Shaping a minibinder against TfoX

A phenylalanine sits in the middle of our site, on a helix that lines up hydrophobic side chains among charged ones. It belongs to TfoX, a DNA transformation protein from the Pasteurellaceae, and facing it is a minibinder of 63 residues.

Here is the target sequence: MSITYDATLEIRRELAALIGEVRAKSLFTGYGLFYKNIMFGIYQNSRFYLRAVDSLAEHLIKLGAVPYVVDAENPDLKISQYYRLPESVLENKIEYRFLVLFSIKQVADKLKESQLRKKTRIKELPNLSIKHEKLLYKINVLNVDTLIRFGAEVCYVELRKSEASVNLEFFWNLTAALLNKNVLLLTDKERENAIVRLNKALKVEGMREISQKEIDRSIVRLKNS

And here is the starting binder: MTKEELKSEVKMVLKFFSELGFSFSKELMEAIEKALKDPDTTAEEYEKLLQEMYKQFKAAIEK

Predicted structure:
Amino acid sequence: MSITYDATLEIRRELAALIGEVRAKSLFTGYGLFYKNIMFGIYQNSRFYLRAVDSLAEHLIKLGAVPYVVDAENPDLKISQYYRLPESVLENKIEYRFLVLFSIKQVADKLKESQLRKKTRIKELPNLSIKHEKLLYKINVLNVDTLIRFGAEVCYVELRKSEASVNLEFFWNLTAALLNKNVLLLTDKERENAIVRLNKALKVEGMREISQKEIDRSIVRLKNS
Amino acid sequence: MTKEELKSEVKMVLKFFSELGFSFSKELMEAIEKALKDPDTTAEEYEKLLQEMYKQFKAAIEK
């Protein structure tokens, strides 16, 4: 059994009683909670945080829910879409169940809507800005469709070849953008797979592969930025 | 849960379903409307409605 299995057993059992099977995957900190392929929650320090936006988030706030803080020592580093439910809500199994289902449906709908936005500008993707968009223009990556086709690893390598000043955080931001998620919510598996692809691309170009030390430092810098 | 708490839960679910564009079956909507208008609707009746709403909604998100 994995560390993730043991660490999330209690919350997975609790949620399964409400909605059926829930899976967990390790994040930069804590765990992502999934119904099928839909990440609807975060589990960190024995606390569950429910994903919500728009009127659902407003409703949760009215109930007394508080936003998820990634690092308690840096409270300004918040993820705006995740909320900790008050105990009174958690004890009301009917309300709790429907709130979780609403969250799952919201996420599924936004994922479908995001897939229909293939021609959205690069700067409008998660984690990316006009600064990223302008850098990618230098290598003729002019739109989201081309970015998807190249992948984060090819873009990183081509920018380094063109002597653009890009770092591993840039690579992580692109990787998460292509997965339509906040960079701090990349799973361990997603990061490992991305590094494998990046190192293959670097090796083909005769460039130095990314060391574990560089990976570890980049993760720390993302948490602190 | 009290009858009034369960009635409030039914109203909450209806509110958010309209925001999500989901439609319950005609039969269920008629039963809900009738229950909300009837002051004698029991807590047990509201619980049954909530269970049916759950079944239809869960089926929709699994597709």

That phenylalanine is the target's Phe98, and the binder lays its first and third helices across the surface around it. All the structures and outcomes here come from computation, and none reflects a measured affinity. We compare each mutant with the parent sequence, meaning the best design so far, and mutations always refer to the binder.

We begin in the first helix with E9I, and predicted affinity increases. The binder's Glu9 hydrogen-bonds to target Asn92, but it also lies against the like charge of target Glu95. Isoleucine gives up the hydrogen bond and rests on target Ile94 and Glu95, so the gain plausibly comes from trading repulsion for nonpolar contact. This mutant becomes the parent sequence.

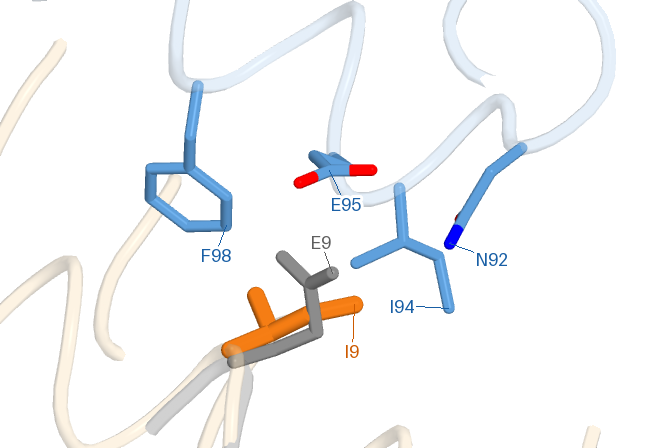
E9I beside target Asn92, Ile94, Glu95 and Phe98, with the old side chain in gray, the new one in orange and target residues in blue. The close-ups each come from a single predicted structure, whose polar contacts are dashed; only those that persist from model to model count as bonds in the text.

Two turns along, F16L leaves predicted binding about the same. The binder's Phe16 spans target Ser55, Leu56, His59 and Phe102, while leucine reaches only the last two. A smaller hydrophobic group apparently suffices, but it offers no advantage, and Phe16 stays.

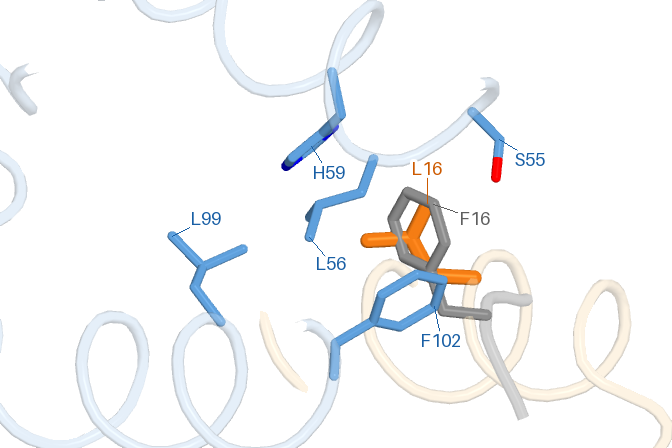
F16L with target Ser55, Leu56, His59 and Phe102.

At the same position, F16Q underperforms in silico by a wide margin. This mutant cannot be placed reliably on the target, so we have no new contacts to read. Since leucine is tolerated, the likely trouble is the polar amide, more than the missing ring.

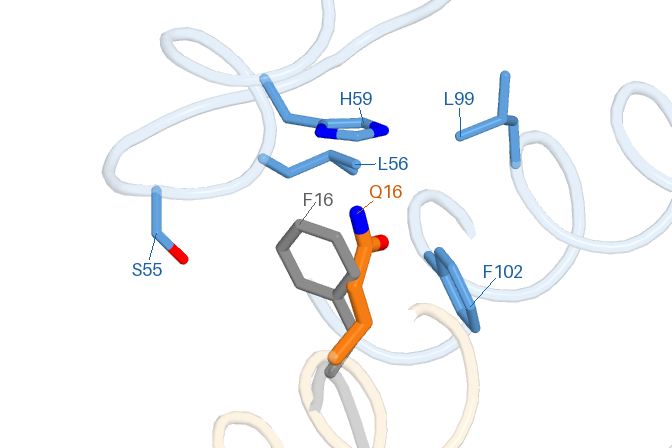
F16Q laid onto the parent's pose, near target His59, Leu99 and Phe102.

Over in the third helix, Y54E makes little difference to predicted affinity. The binder's Tyr54 hydrogen-bonds to the backbone of target Leu18 and leans on target Arg97, Phe98 and Leu101. Glutamate loses Leu18 and Leu101 but forms a salt bridge with Arg97, which may balance the account. The parent sequence keeps its tyrosine.

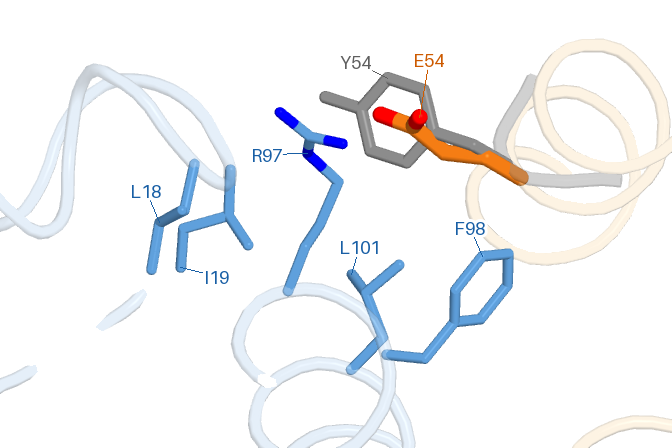
Y54E among target Leu18, Arg97, Phe98 and Leu101.

With M12N, predicted binding is weaker. From the binder's first helix, Met12 stretches across target His59, Glu95, Leu99 and Phe102, whereas asparagine only grazes His59. It is probably too short and too polar to cover that patch.

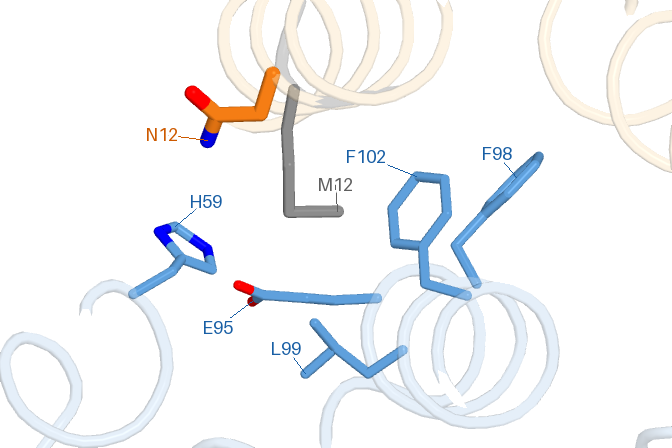
M12N facing target His59, Glu95, Leu99 and Phe102.

The mutant F57E performs on a par with the parent sequence in silico. Phe57, in the binder's third helix, touches target Phe98, Leu101, Phe102 and Lys105, and glutamate retains only Leu101. The contacts do not explain why so much can be lost without a penalty. The mutation is not carried forward.

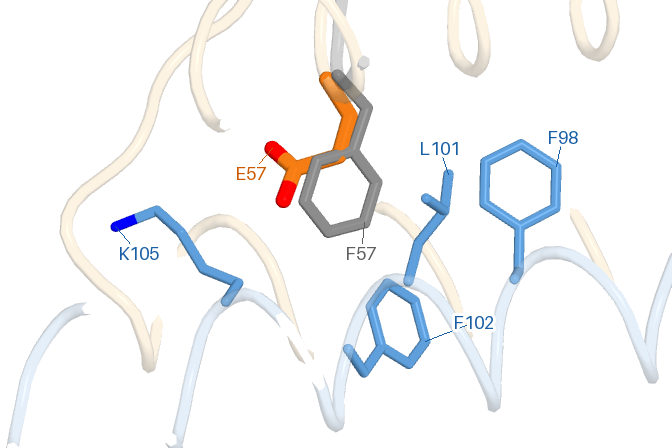
F57E alongside target Phe98, Leu101, Phe102 and Lys105.

Returning to position 12 with M12K, we see predicted affinity decrease. Lysine makes a salt bridge with target Glu95 but abandons methionine's contacts with target His59, Leu99 and Phe102. Together with the asparagine result, this suggests that nonpolar coverage is worth more here than a charge pair.

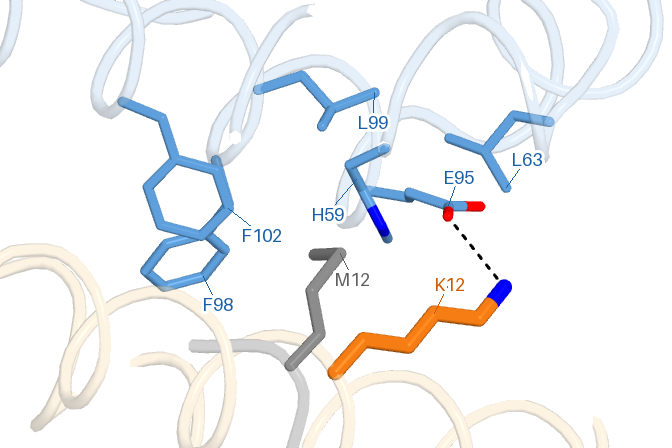
M12K with target His59, Glu95, Leu99 and Phe102.

Near the start of the first helix, L6F underperforms in silico. The binder's Leu6 only brushes target Ile94, and phenylalanine finds no lasting partner. Contacts shift elsewhere, with binder Met1 leaving target Asn92 and binder Met12 leaving target His59, so the larger ring may disturb how the helix sits.

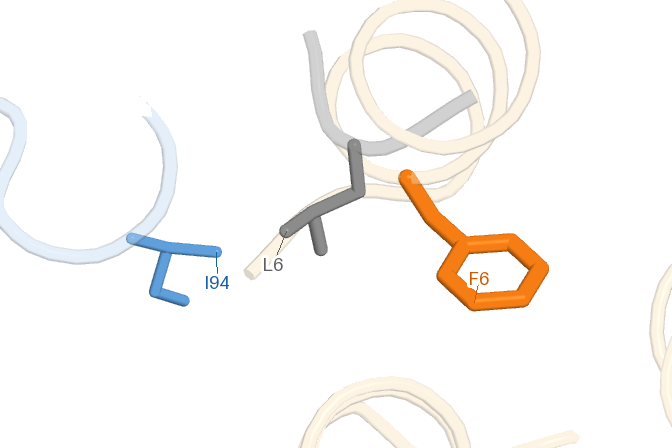
L6F near target Ile94.

Now take the double mutation Q51E/K58I in the third helix, for which predicted binding is stronger. Binder Gln51 hardly reaches target Arg97, while Glu51 forms a salt bridge with it. Binder Lys58 hydrogen-bonds to the backbone of target Ile19, while Ile58 makes light contact with target Ile19, Tyr35 and Leu101. Either the charge pair or the nonpolar side chain could help, and we cannot separate them. Both enter the parent sequence.

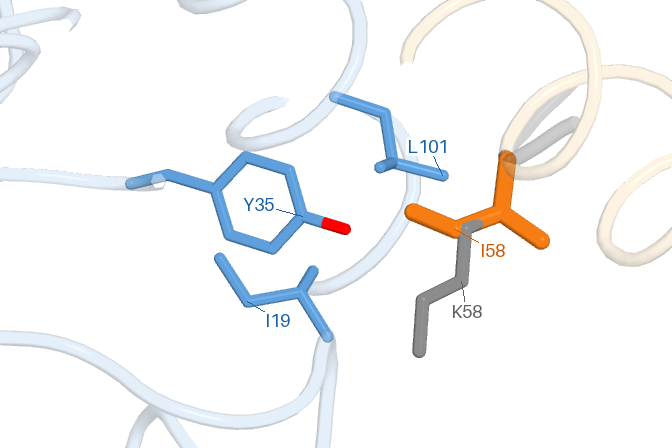
K58I near target Ile19, Tyr35 and Leu101, with the old binder laid onto the new pose.

For another pair, L20E/I58M, predicted affinity decreases. Leu20, in the binder's first helix, lies against target Phe102 and Lys105. Glutamate loses that packing and brings a negative charge close to target Asp109. Methionine at binder position 58 replaces isoleucine's light contacts with packing against target Tyr35. Repulsion at position 20 is a reasonable suspect, though neither mutation is tested alone.

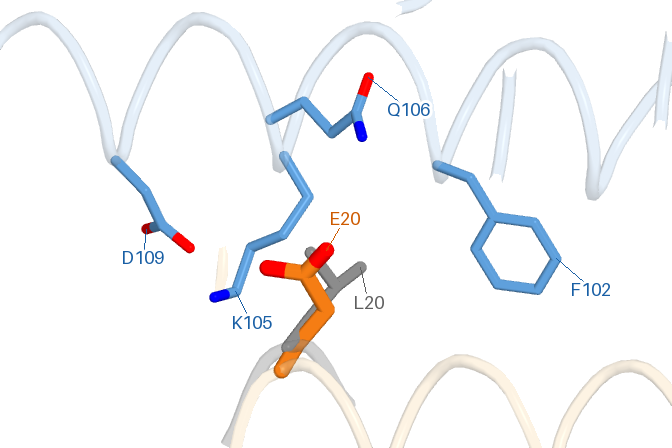
L20E beside target Phe102, Lys105, Gln106 and Asp109.

The mutation E19Q gives weaker predicted binding. At this first-helix position, glutamate and glutamine both hydrogen-bond to target Ser55, so the contacts offer no explanation. The negative charge may matter at longer range, and the binder keeps Glu19.

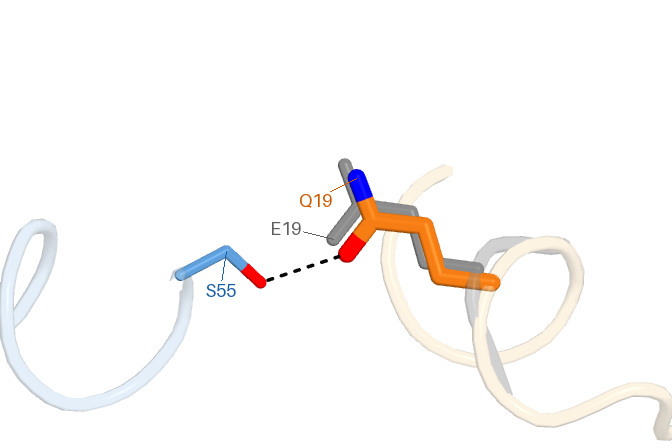
E19Q next to target Ser55.

Back at position 57, F57I outperforms the parent sequence in silico. In this parent the phenylalanine touches target Leu101 and Lys105, while isoleucine sits on target Phe98 and Leu101. Its neighbors gain too, as binder Phe17 picks up target Leu101 and Lys105, and binder Ile61 reaches Lys105. Recall that glutamate matched the ring in an earlier parent. Perhaps the ring's bulk offsets its contacts, and a compact hydrophobic group lets the surrounding residues settle. We carry Ile57 forward.

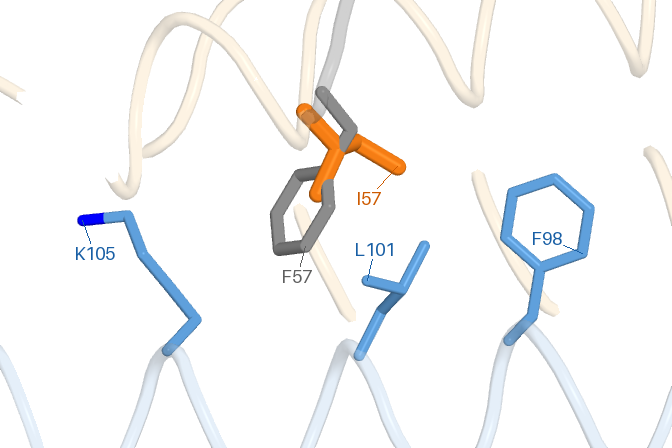
F57I against target Phe98, Leu101 and Lys105.

Next door, I58W decreases predicted affinity. The binder's Ile58 now rests on target Leu101, and tryptophan adds target Ile19, Tyr35 and Ile104. However, binder Ile61 loses its contact with Tyr35. The indole may be crowding out a neighbor, which reminds us that touching more of the target need not mean fitting it better.

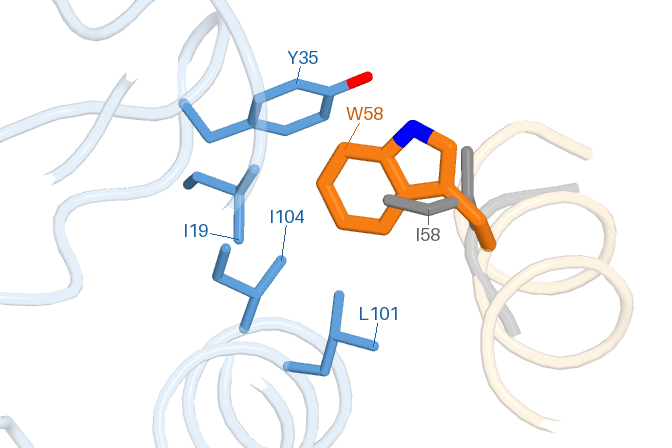
I58W among target Ile19, Tyr35, Leu101 and Ile104.

In the first helix, F17W underperforms in silico. The binder's Phe17 covers target Leu101, Phe102 and Lys105, and tryptophan holds the latter two but lets go of Leu101. Although other binder residues gain contacts, the larger ring seems to suit this spot less well.

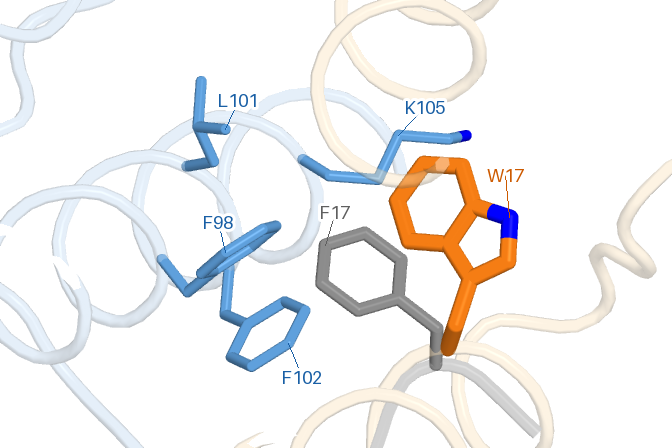
F17W with target Phe98, Leu101, Phe102 and Lys105.

When we revisit position 9 with I9H, predicted binding is weaker. Isoleucine contacts target Ile94 and Glu95, while histidine contacts Ile94 and Phe98. Several first-helix neighbors also pick up Phe98, but binder Met12 loses target Glu95 and Leu99, and binder Met1 loses target Asn92. The polar ring may seat the helix less favorably, and Ile9 remains.

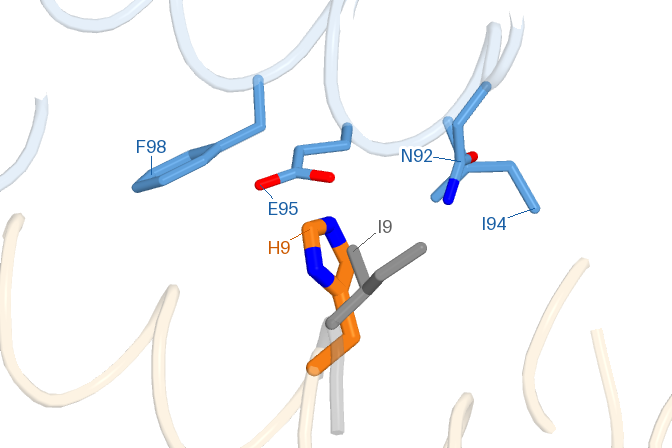
I9H beside target Asn92, Ile94, Glu95 and Phe98.

At the end of the third helix, E62D increases predicted affinity. The binder's Glu62 hydrogen-bonds to target Tyr35 and lies against target Lys36. Aspartate keeps the hydrogen bond and forms a salt bridge with Lys36, presumably because the shorter side chain positions its carboxylate better. This mutation is kept.

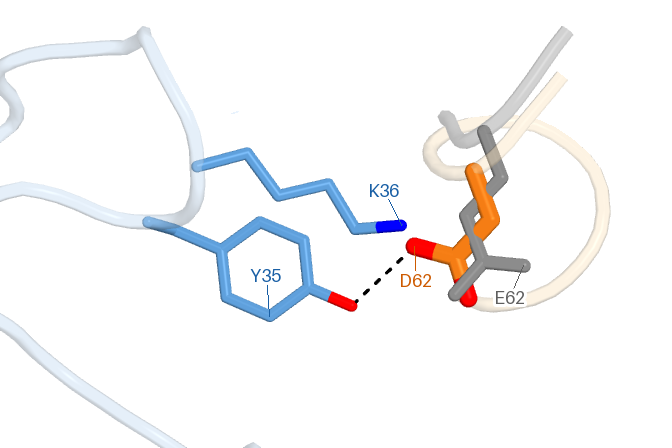
E62D with target Tyr35 and Lys36.

That gives us the best design of the series, E9I/Q51E/F57I/K58I/E62D, which far outperforms the starting binder in silico and has a confidently predicted interface.

Its sequence is: MTKEELKSIVKMVLKFFSELGFSFSKELMEAIEKALKDPDTTAEEYEKLLEEMYKQIIAAIDK

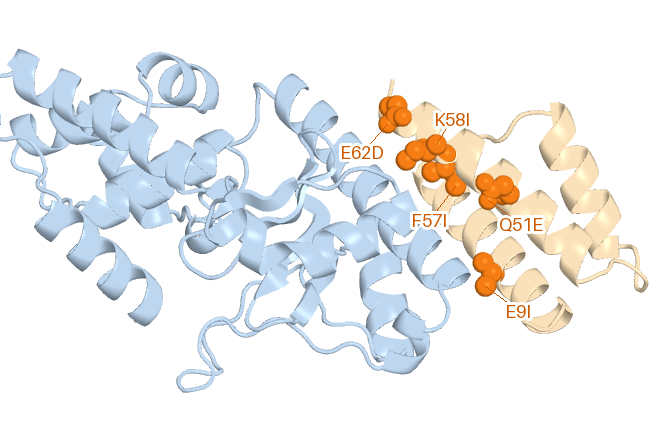
The whole final complex, with the target in pale blue, the binder in pale orange and the side chains that differ from the start as orange spheres.

So what does this target want from a binder? The predictions favor a hydrophobic face over the target helix bearing Ile94, Phe98, Leu99, Leu101 and Phe102. The binder's first helix supplies Ile9, Met12, Val13, Phe16, Phe17 and Leu20. Position 9 does best with an aliphatic side chain, 12 with a long nonpolar one, 16 with phenylalanine or leucine, and 17 with phenylalanine over tryptophan. On the third helix, compact isoleucines are favored at 57 and 58, while 54 accepts either tyrosine or a glutamate paired with target Arg97.

Around that face, the predictions favor acidic binder residues with partners on the target: Glu19 by Ser55, Asp62 by Tyr35 and Lys36, and possibly Glu51 by Arg97, though it is tested only alongside Ile58. They argue against polar side chains at binder positions 9, 12 and 16, against larger rings at 6, 17 and 58, and against negative charge beside the target's Glu95 or, less certainly, its Asp109.